Editing a nanobody against a Rap1a immunity protein domain

The target is a Rap1a immunity protein domain-containing protein from Massilia: MTGEQFVRDMVAMPKNDLASLRRERAMGYMDGLLDGTVGVRWCPNGQPVAHELSYEAAEQMKRLPPHQLTGSAAELALSMVSKIYPCPTPGSKP

The starting binder is a nanobody, numbered sequentially along its chain: EVQLVESGGGLVQAGGSLRLSCVASGIDLEDAWMAWYRQPPGNERDWVATIIDEDINYADSVKGRFTVSRDNAKNTLYLQMNSLEPEDTATYYCWDVDNKIWGQGTLVTVSS

Folding the sequences together gives this model.
């Protein structure tokens, strides 16, 4: 899924069943991405809810120039989430 | 079949104002993800502003001076440019993000 596609699906108000299904698909994409990368690419610090991160990622992506959204939504989202929820440096203690 | 036509460019003194128009055909701007870009002479095209649904975002260099608006009845996107500076001299383009369509551009020249 591209950044453009993710933003389009997350930002548009659900006006019909198709728009609602596309939003649920985009949230499921984010759920799978975060679940598959937790503890490696990002580390929760208060048990965030994945769909809240989906809306936050979409909001951050909207602020980018549109030509920067042609790449992978997964890499854009992980770049943002890993800055908010970084994993501890190996060998470090909290 | 999607076409975008910019207009409203011209020569203006620094501190002046202009309103650019982008008339669309083949799409409904109400649902469109649209952007304004500009190309200064001898330079690459720079992002200016984006509108998607009710959300509008601006490049830092134009925040507070430029305003995007949309007239759905006329299927027209606007860029109101205030407090113009010589650095704002460029050809201004509207862009349909979903369809990857550019307009032909309208030249804005800001003199000292």

All structures and binding outcomes described here are computed predictions, not experimental measurements.

The first variant changes binder Asp55 to Glu in CDR2 and is predicted to leave binding about the same. Either acid lies against target Lys62 and forms a salt bridge with it, and either sits near the like charge of target Glu59. The extra methylene leaves this balance of attraction and repulsion intact, and the starting design remains the reference.

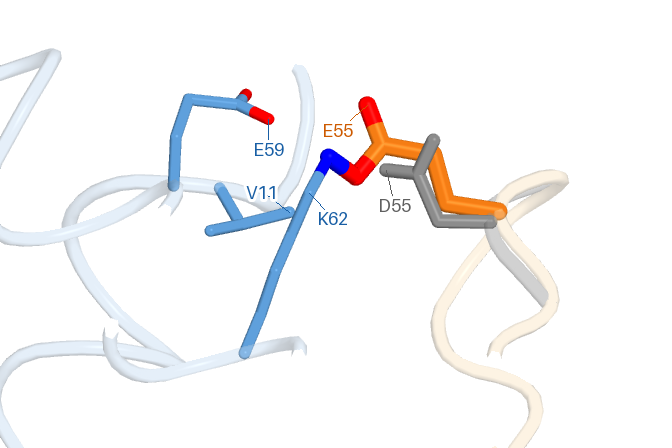
Asp55 to Glu beside target Val11, Glu59 and Lys62, with the old side chain in gray, the new one in orange and target residues in blue. Here and below, any dashes link polar atoms that lie close in one sampled model; the discussion ignores those that don't recur across predictions.

Changing Lys100 to Arg in CDR3 is predicted to impair binding. Arginine keeps the salt bridge to target Glu4 and reaches target Thr70, while binder Val97 gains a contact with Glu4. These contacts do not explain the loss, a reminder that touching more of the target need not help. Lys100 stays.

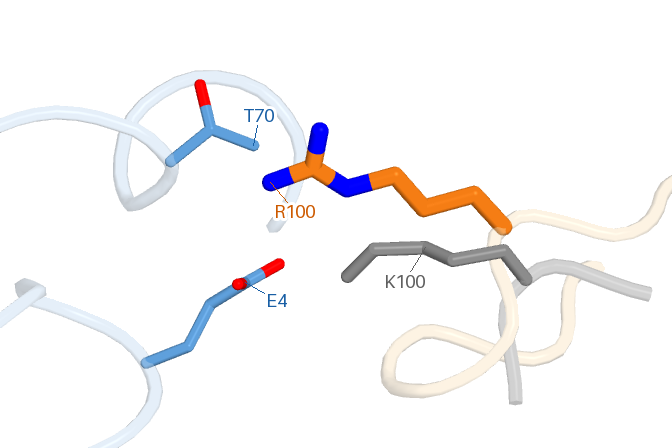
Lys100 to Arg, with target Glu4 and Thr70.

A variant combining Ala32 to Ser in CDR1 with Asp98 to Glu and Lys100 to Ile in CDR3 is predicted to destabilize the complex. Position 32 only grazes target Arg8 in either form, and Glu98 keeps the salt bridge to Arg8 while lying closer along its side chain. Uncharged Ile100, however, gives up the pairing with target Glu4 and finds no lasting partner. That is a plausible cause, though the edits are not separated, and none is kept.

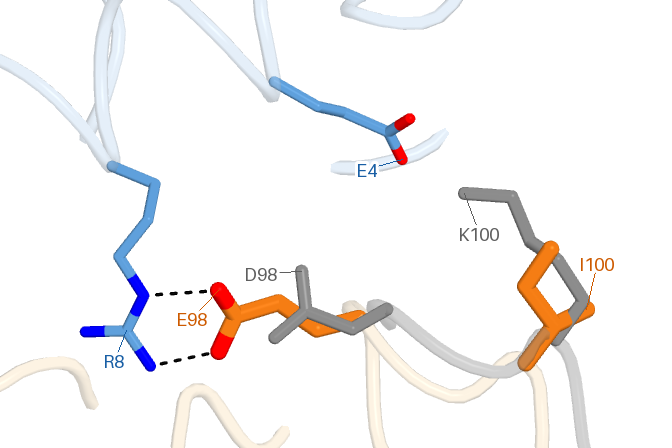
Asp98 to Glu and Lys100 to Ile, with target Glu4 and Arg8.

With Val97 to Gln in CDR3, predicted binding is essentially unchanged. Glutamine retains valine's contact with target Pro66 and extends to hydrogen-bond with target Glu4. Binder Asp98 now also sits near Glu4, a repulsion that may offset the new bond, although binder Asp55 is no longer close to target Glu59. The reference keeps valine.

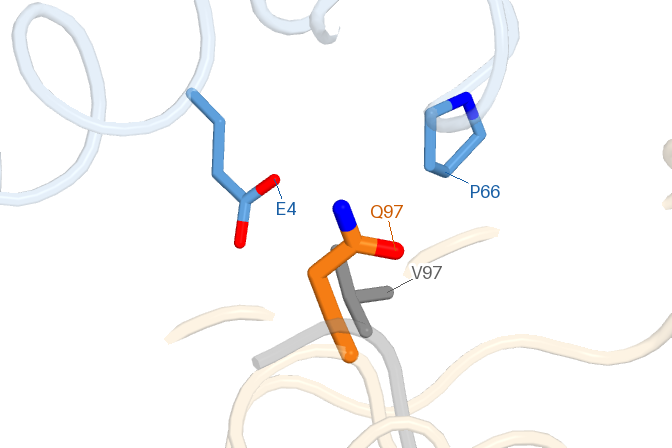
Val97 to Gln, with target Glu4 and Pro66.

At the same position, Val97 to Ile is predicted to weaken binding. Isoleucine still meets target Pro66, but binder Trp33 loses its contacts with target Glu4 and Leu69 and picks up Val11. Since the longer glutamine is tolerated, the difficulty may be added bulk on a branched, less flexible side chain, which could unsettle the tryptophan. The edit is dropped.

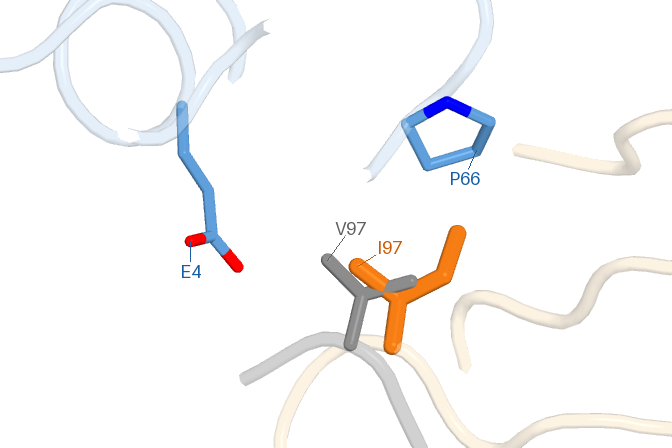
Val97 to Ile, with target Glu4 and Pro66.

The next variant joins Asp31 to Ser in CDR1 with Asp55 to Glu and Asn57 to Asp in CDR2, and is predicted to impair binding. Ser31 loses the salt bridge to target Lys15. Asp57 stays against target Arg63 but, lacking asparagine's amide donor, loses the hydrogen bond to the backbone of target Lys62. Glu55 keeps its contacts and is neutral alone, so suspicion falls on the other edits. The reference is unchanged.

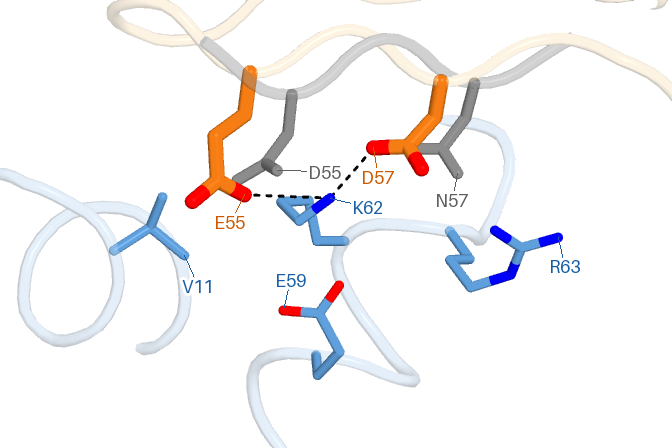
Asp55 to Glu and Asn57 to Asp, with target Val11, Glu59, Lys62 and Arg63.

Changing Asp98 to Tyr makes no appreciable difference to predicted binding. The salt bridge with target Arg8 gives way to contact between the tyrosine and that arginine, and binder Val97 now reaches target Glu4. Aromatic rings often sit well against arginine, so this contact may compensate for the lost charge pair. The edit is not carried forward.

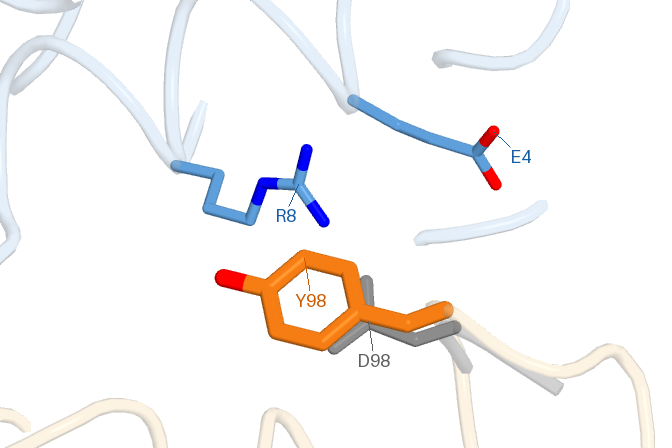
Asp98 to Tyr, with target Glu4 and Arg8.

For Asn57 to Lys, the prediction is a less stable complex. Lysine forms a salt bridge with target Glu59, but it gives up the backbone hydrogen bond to target Lys62 and lies against both Lys62 and Arg63. Its positive charge, close to that of Arg63, probably costs more than the new pairing returns. Asn57 stays.

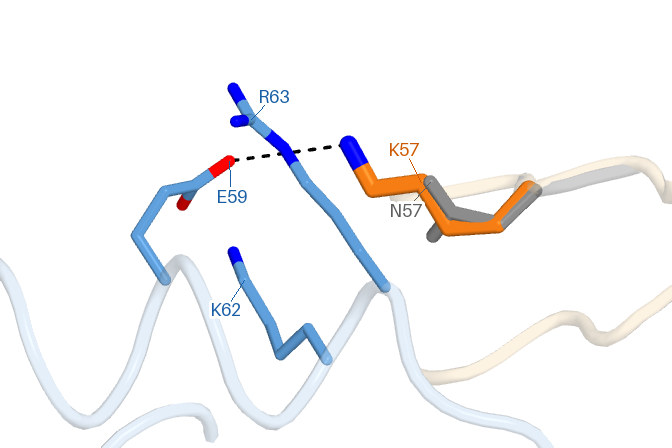
Asn57 to Lys, with target Glu59, Lys62 and Arg63.

Together, Ile52 to Leu and Asn57 to Glu in CDR2 and Asp98 to Glu in CDR3 are predicted to improve binding. Leu52 keeps the hydrophobic contact with target Val11 but no longer touches Lys62. Glu57 loses the backbone hydrogen bond while staying beside target Arg63, Glu98 preserves the salt bridge with target Arg8, and binder Val97 gains contact with target Glu4. A better fit for leucine or an acid near Arg63 might help, but no single edit can be credited. This variant becomes the reference.

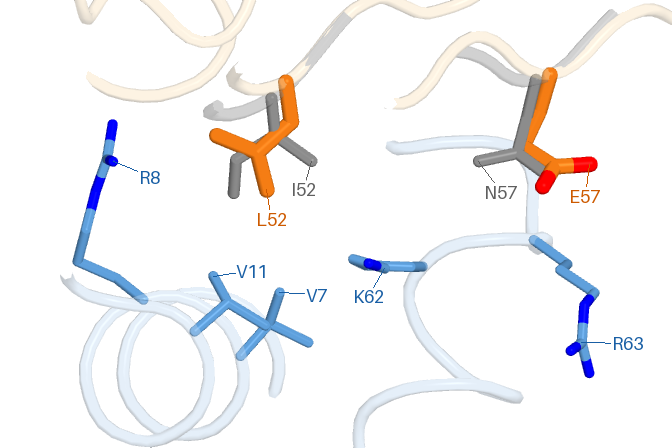
Ile52 to Leu and Asn57 to Glu, with target Val7, Arg8, Val11, Lys62 and Arg63.

Applied to this reference, Trp33 to Asp in CDR1, Glu57 to Tyr and Val97 to Lys are predicted to destabilize the complex severely. No reliable binding arrangement emerges, so only the old contacts can be read. In the reference, Trp33 covers target Glu4, Val7 and Leu69, Val97 touches Glu4 and Pro66, and Glu57 meets Arg63. Putting charges into a largely nonpolar patch is a likely, though unisolated, cause. All three edits are discarded.

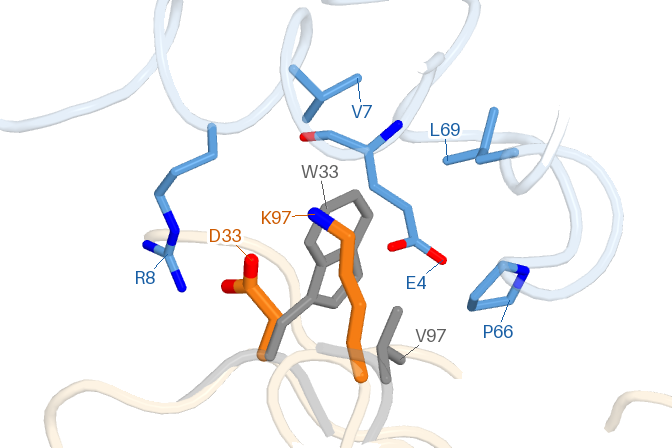
Trp33 to Asp and Val97 to Lys, laid onto the reference pose, with target Glu4, Val7, Arg8, Pro66 and Leu69.

The single edit Leu52 to Thr is predicted to impair binding greatly, and the model cannot place the nanobody with confidence. In the reference, leucine rests against target Val11. Threonine is shorter and carries a hydroxyl, so it probably covers this hydrophobic surface poorly. Leucine is retained.

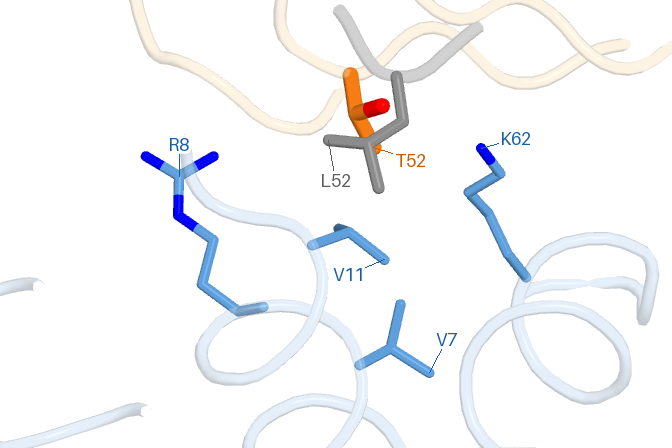
Leu52 to Thr, with target Val7, Arg8, Val11 and Lys62.

When Glu57 is changed to Thr, the predicted stability of the complex holds about level. Threonine still touches target Arg63, while binder Val97 loses its contact with target Glu4. A negative charge at position 57 therefore seems dispensable. The reference keeps Glu57.

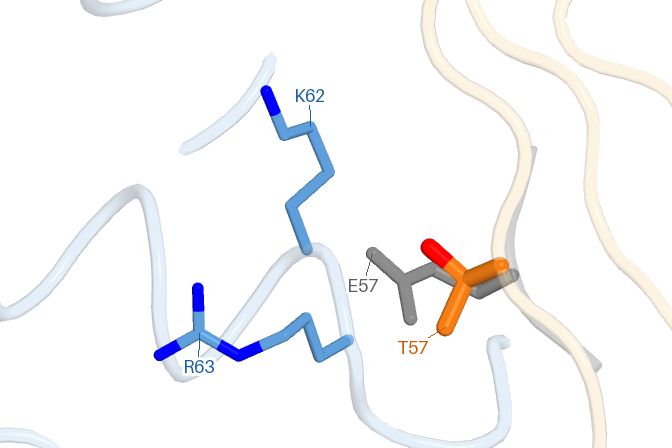
Glu57 to Thr, with target Lys62 and Arg63.

Val97 to Pro brings a large predicted loss of binding, with no dependable model of the complex. Valine lies against target Glu4 and Pro66 in the reference. Proline is similar in size, but it restricts the backbone and removes an amide hydrogen, so it may distort the short CDR3 that also presents Glu98 and Lys100. The edit is set aside.

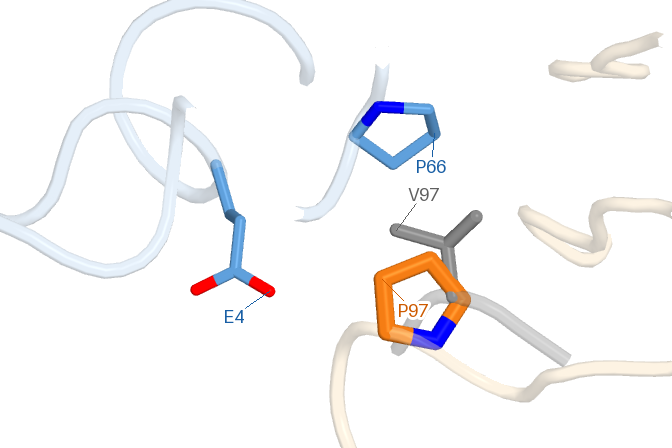
Val97 to Pro, with target Glu4 and Pro66.

The combination of Trp33 to Phe, Thr50 to Val in CDR2 and Glu57 to Tyr is predicted to destabilize the complex sharply. Its binding geometry is too uncertain to give new contacts. The edits shrink the ring that covers target Glu4, Val7 and Leu69, remove a hydroxyl beside target Pro66 and put a bulky ring by target Arg63. Their separate effects are unknown, and the reference stands.

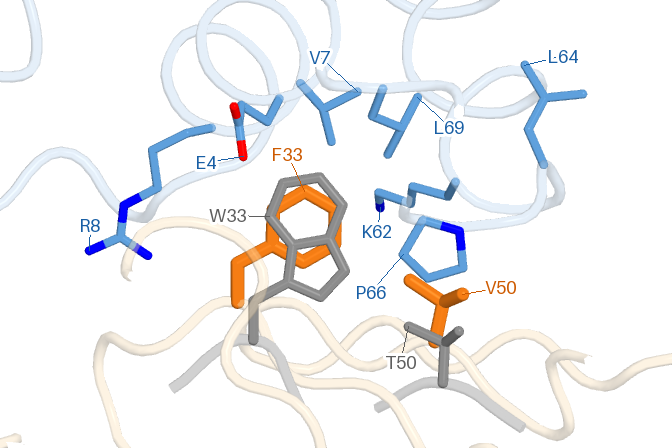
Trp33 to Phe and Thr50 to Val, with target Glu4, Val7, Pro66 and Leu69.

Another variant carries Ala35 to Val in CDR1, Glu57 to Tyr and Lys100 to Pro, and is predicted to impair binding severely. It too yields no trustworthy placement. Ala35 only brushes target Pro66 in the reference, and valine might crowd that spot. Tyrosine adds bulk by target Arg63, while proline cannot pair with target Glu4 and may bend CDR3. Any of these could contribute, and none is kept.

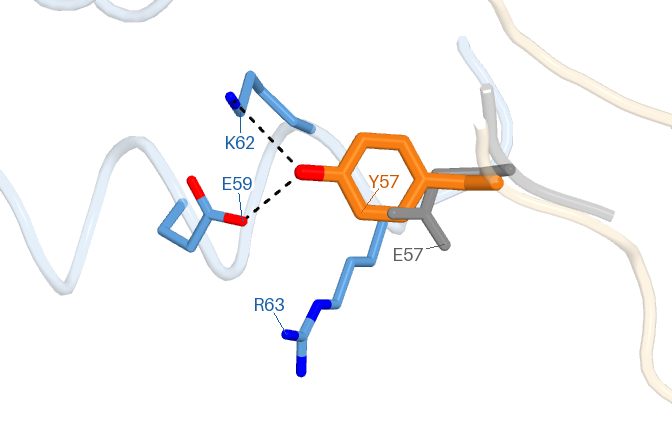
Glu57 to Tyr, with target Glu59, Lys62 and Arg63.

Making Trp33 to Leu, Asp55 to Ser and Glu57 to Asn together leaves predicted binding much as it is. Leu33 gives up tryptophan's broad contact and only skims target Glu4 and Arg8. Ser55 trades the salt bridge with target Lys62 for a hydrogen bond and sheds the repulsion from target Glu59, while Asn57 regains its bond to the Lys62 backbone. Binder Glu30 now pairs with target Lys15, and binder Leu52 reaches target Val7. These gains may make up for the missing ring. The reference does not change.

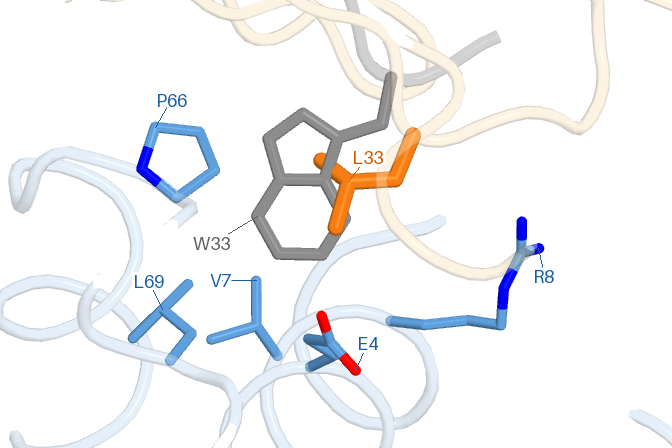
Trp33 to Leu, with target Glu4, Val7, Arg8, Pro66 and Leu69.

On its own, Asp55 to Tyr is predicted to stabilize the complex. The salt bridge to target Lys62 disappears, but so does the repulsion from target Glu59. Tyrosine keeps contact with Lys62 and extends to target Val11. Covering the valine and the lysine's hydrocarbon stem with a ring is probably worth more than an ion pair weakened by a neighbouring acid. This variant becomes the reference.

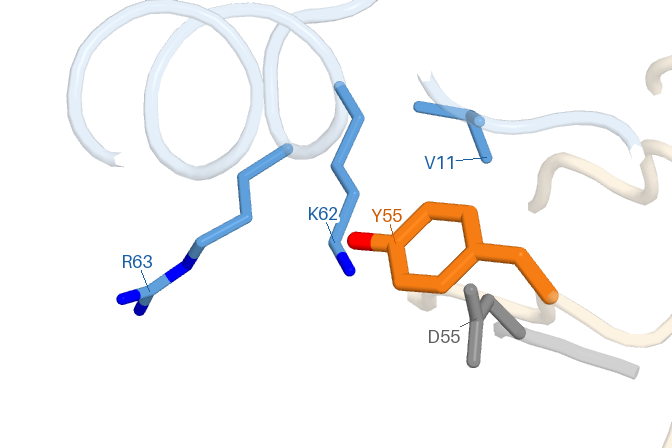
Asp55 to Tyr, with target Val11, Lys62 and Arg63.

From there, Leu52 to Phe is predicted to impair binding markedly. Phenylalanine touches target Arg8 and Val11, as leucine does in this reference, but other contacts give way. Binder Trp33 leaves target Pro66, and binder Asp53 loses both its contact with target Ala12 and its hydrogen bond to the backbone of target Met13. The ring may be too large for the space, pushing its neighbours off the target. Leu52 stays.

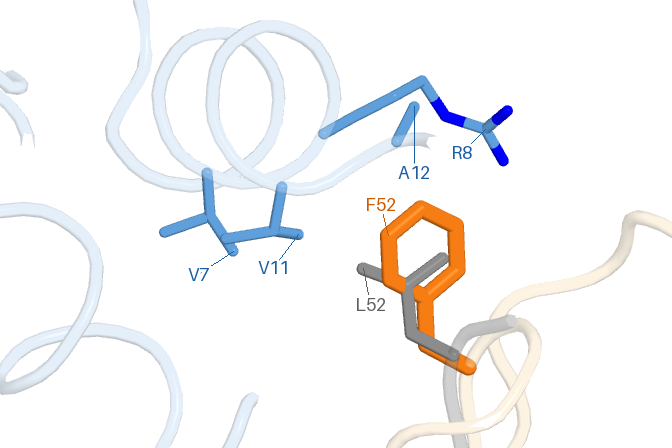
Leu52 to Phe, with target Val7, Arg8, Val11 and Ala12.

Taken alone, Glu57 to Tyr is predicted to destabilize the complex. The ring adds target Lys62 to the existing contact with Arg63, and binder Asp53 gains a salt bridge with target Arg8. However, binder Trp33, Leu52 and Asp53 lose contact with target Pro66, Arg8 and Ala12, respectively, suggesting that the bulk shifts the nanobody. This edit may also have contributed to the losses in the earlier combinations containing it. It is not kept.

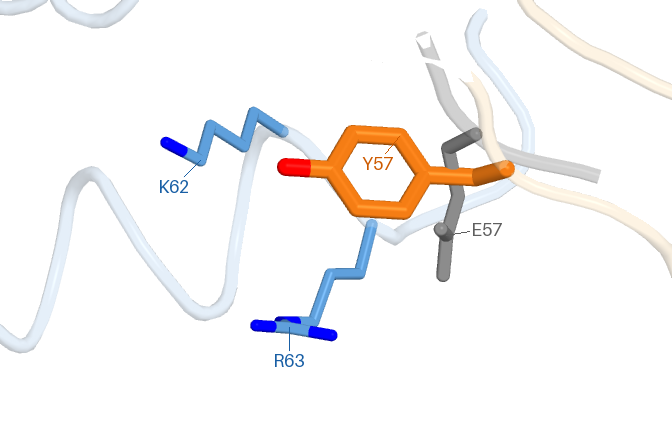
Glu57 to Tyr, with target Lys62 and Arg63.

The best design overall carries Ile52 to Leu, Asp55 to Tyr, Asn57 to Glu and Asp98 to Glu. It is predicted to bind far better than the start, although its modelled interface is only moderately confident.

Its sequence is: EVQLVESGGGLVQAGGSLRLSCVASGIDLEDAWMAWYRQPPGNERDWVATILDEYIEYADSVKGRFTVSRDNAKNTLYLQMNSLEPEDTATYYCWDVENKIWGQGTLVTVSS

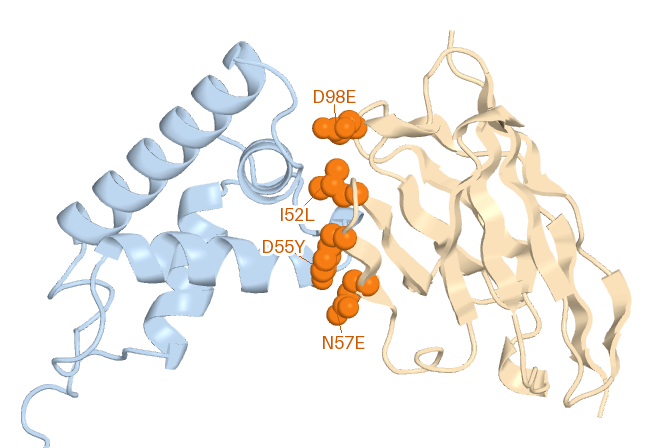
The whole final complex, with the target in pale blue, the binder in pale orange and the side chains that differ from the start as orange spheres.

For this target, the predictions favor close-fitting hydrophobic cover of Val11, supplied by a medium aliphatic side chain at binder position 52, such as leucine, and by tyrosine at 55. Threonine and phenylalanine are both to be avoided at 52. A second patch centres on target Pro66 and His67, met by binder Tyr37, Trp47, Thr50, Trp95 and Val97, though the aromatic residues among these are never varied. Binder Trp33 extends this patch to target Val7 and Leu69, and leucine is tolerated there in one combination. Position 97 accepts valine or glutamine, but isoleucine and especially proline are disfavored.

Around these patches, the predictions favor keeping binder Lys100 against target Glu4, even in preference to arginine. Binder Asp31 against target Lys15 and Asp53 against the Met13 backbone also appear worth preserving, though neither is tested alone. Position 98 can meet target Arg8 with an acid or a tyrosine. Position 57, beside target Arg63, suits a modest polar or acidic side chain such as asparagine, threonine or glutamate, rather than lysine or tyrosine. Above all, the predictions favor side chains that fit without displacing their neighbours.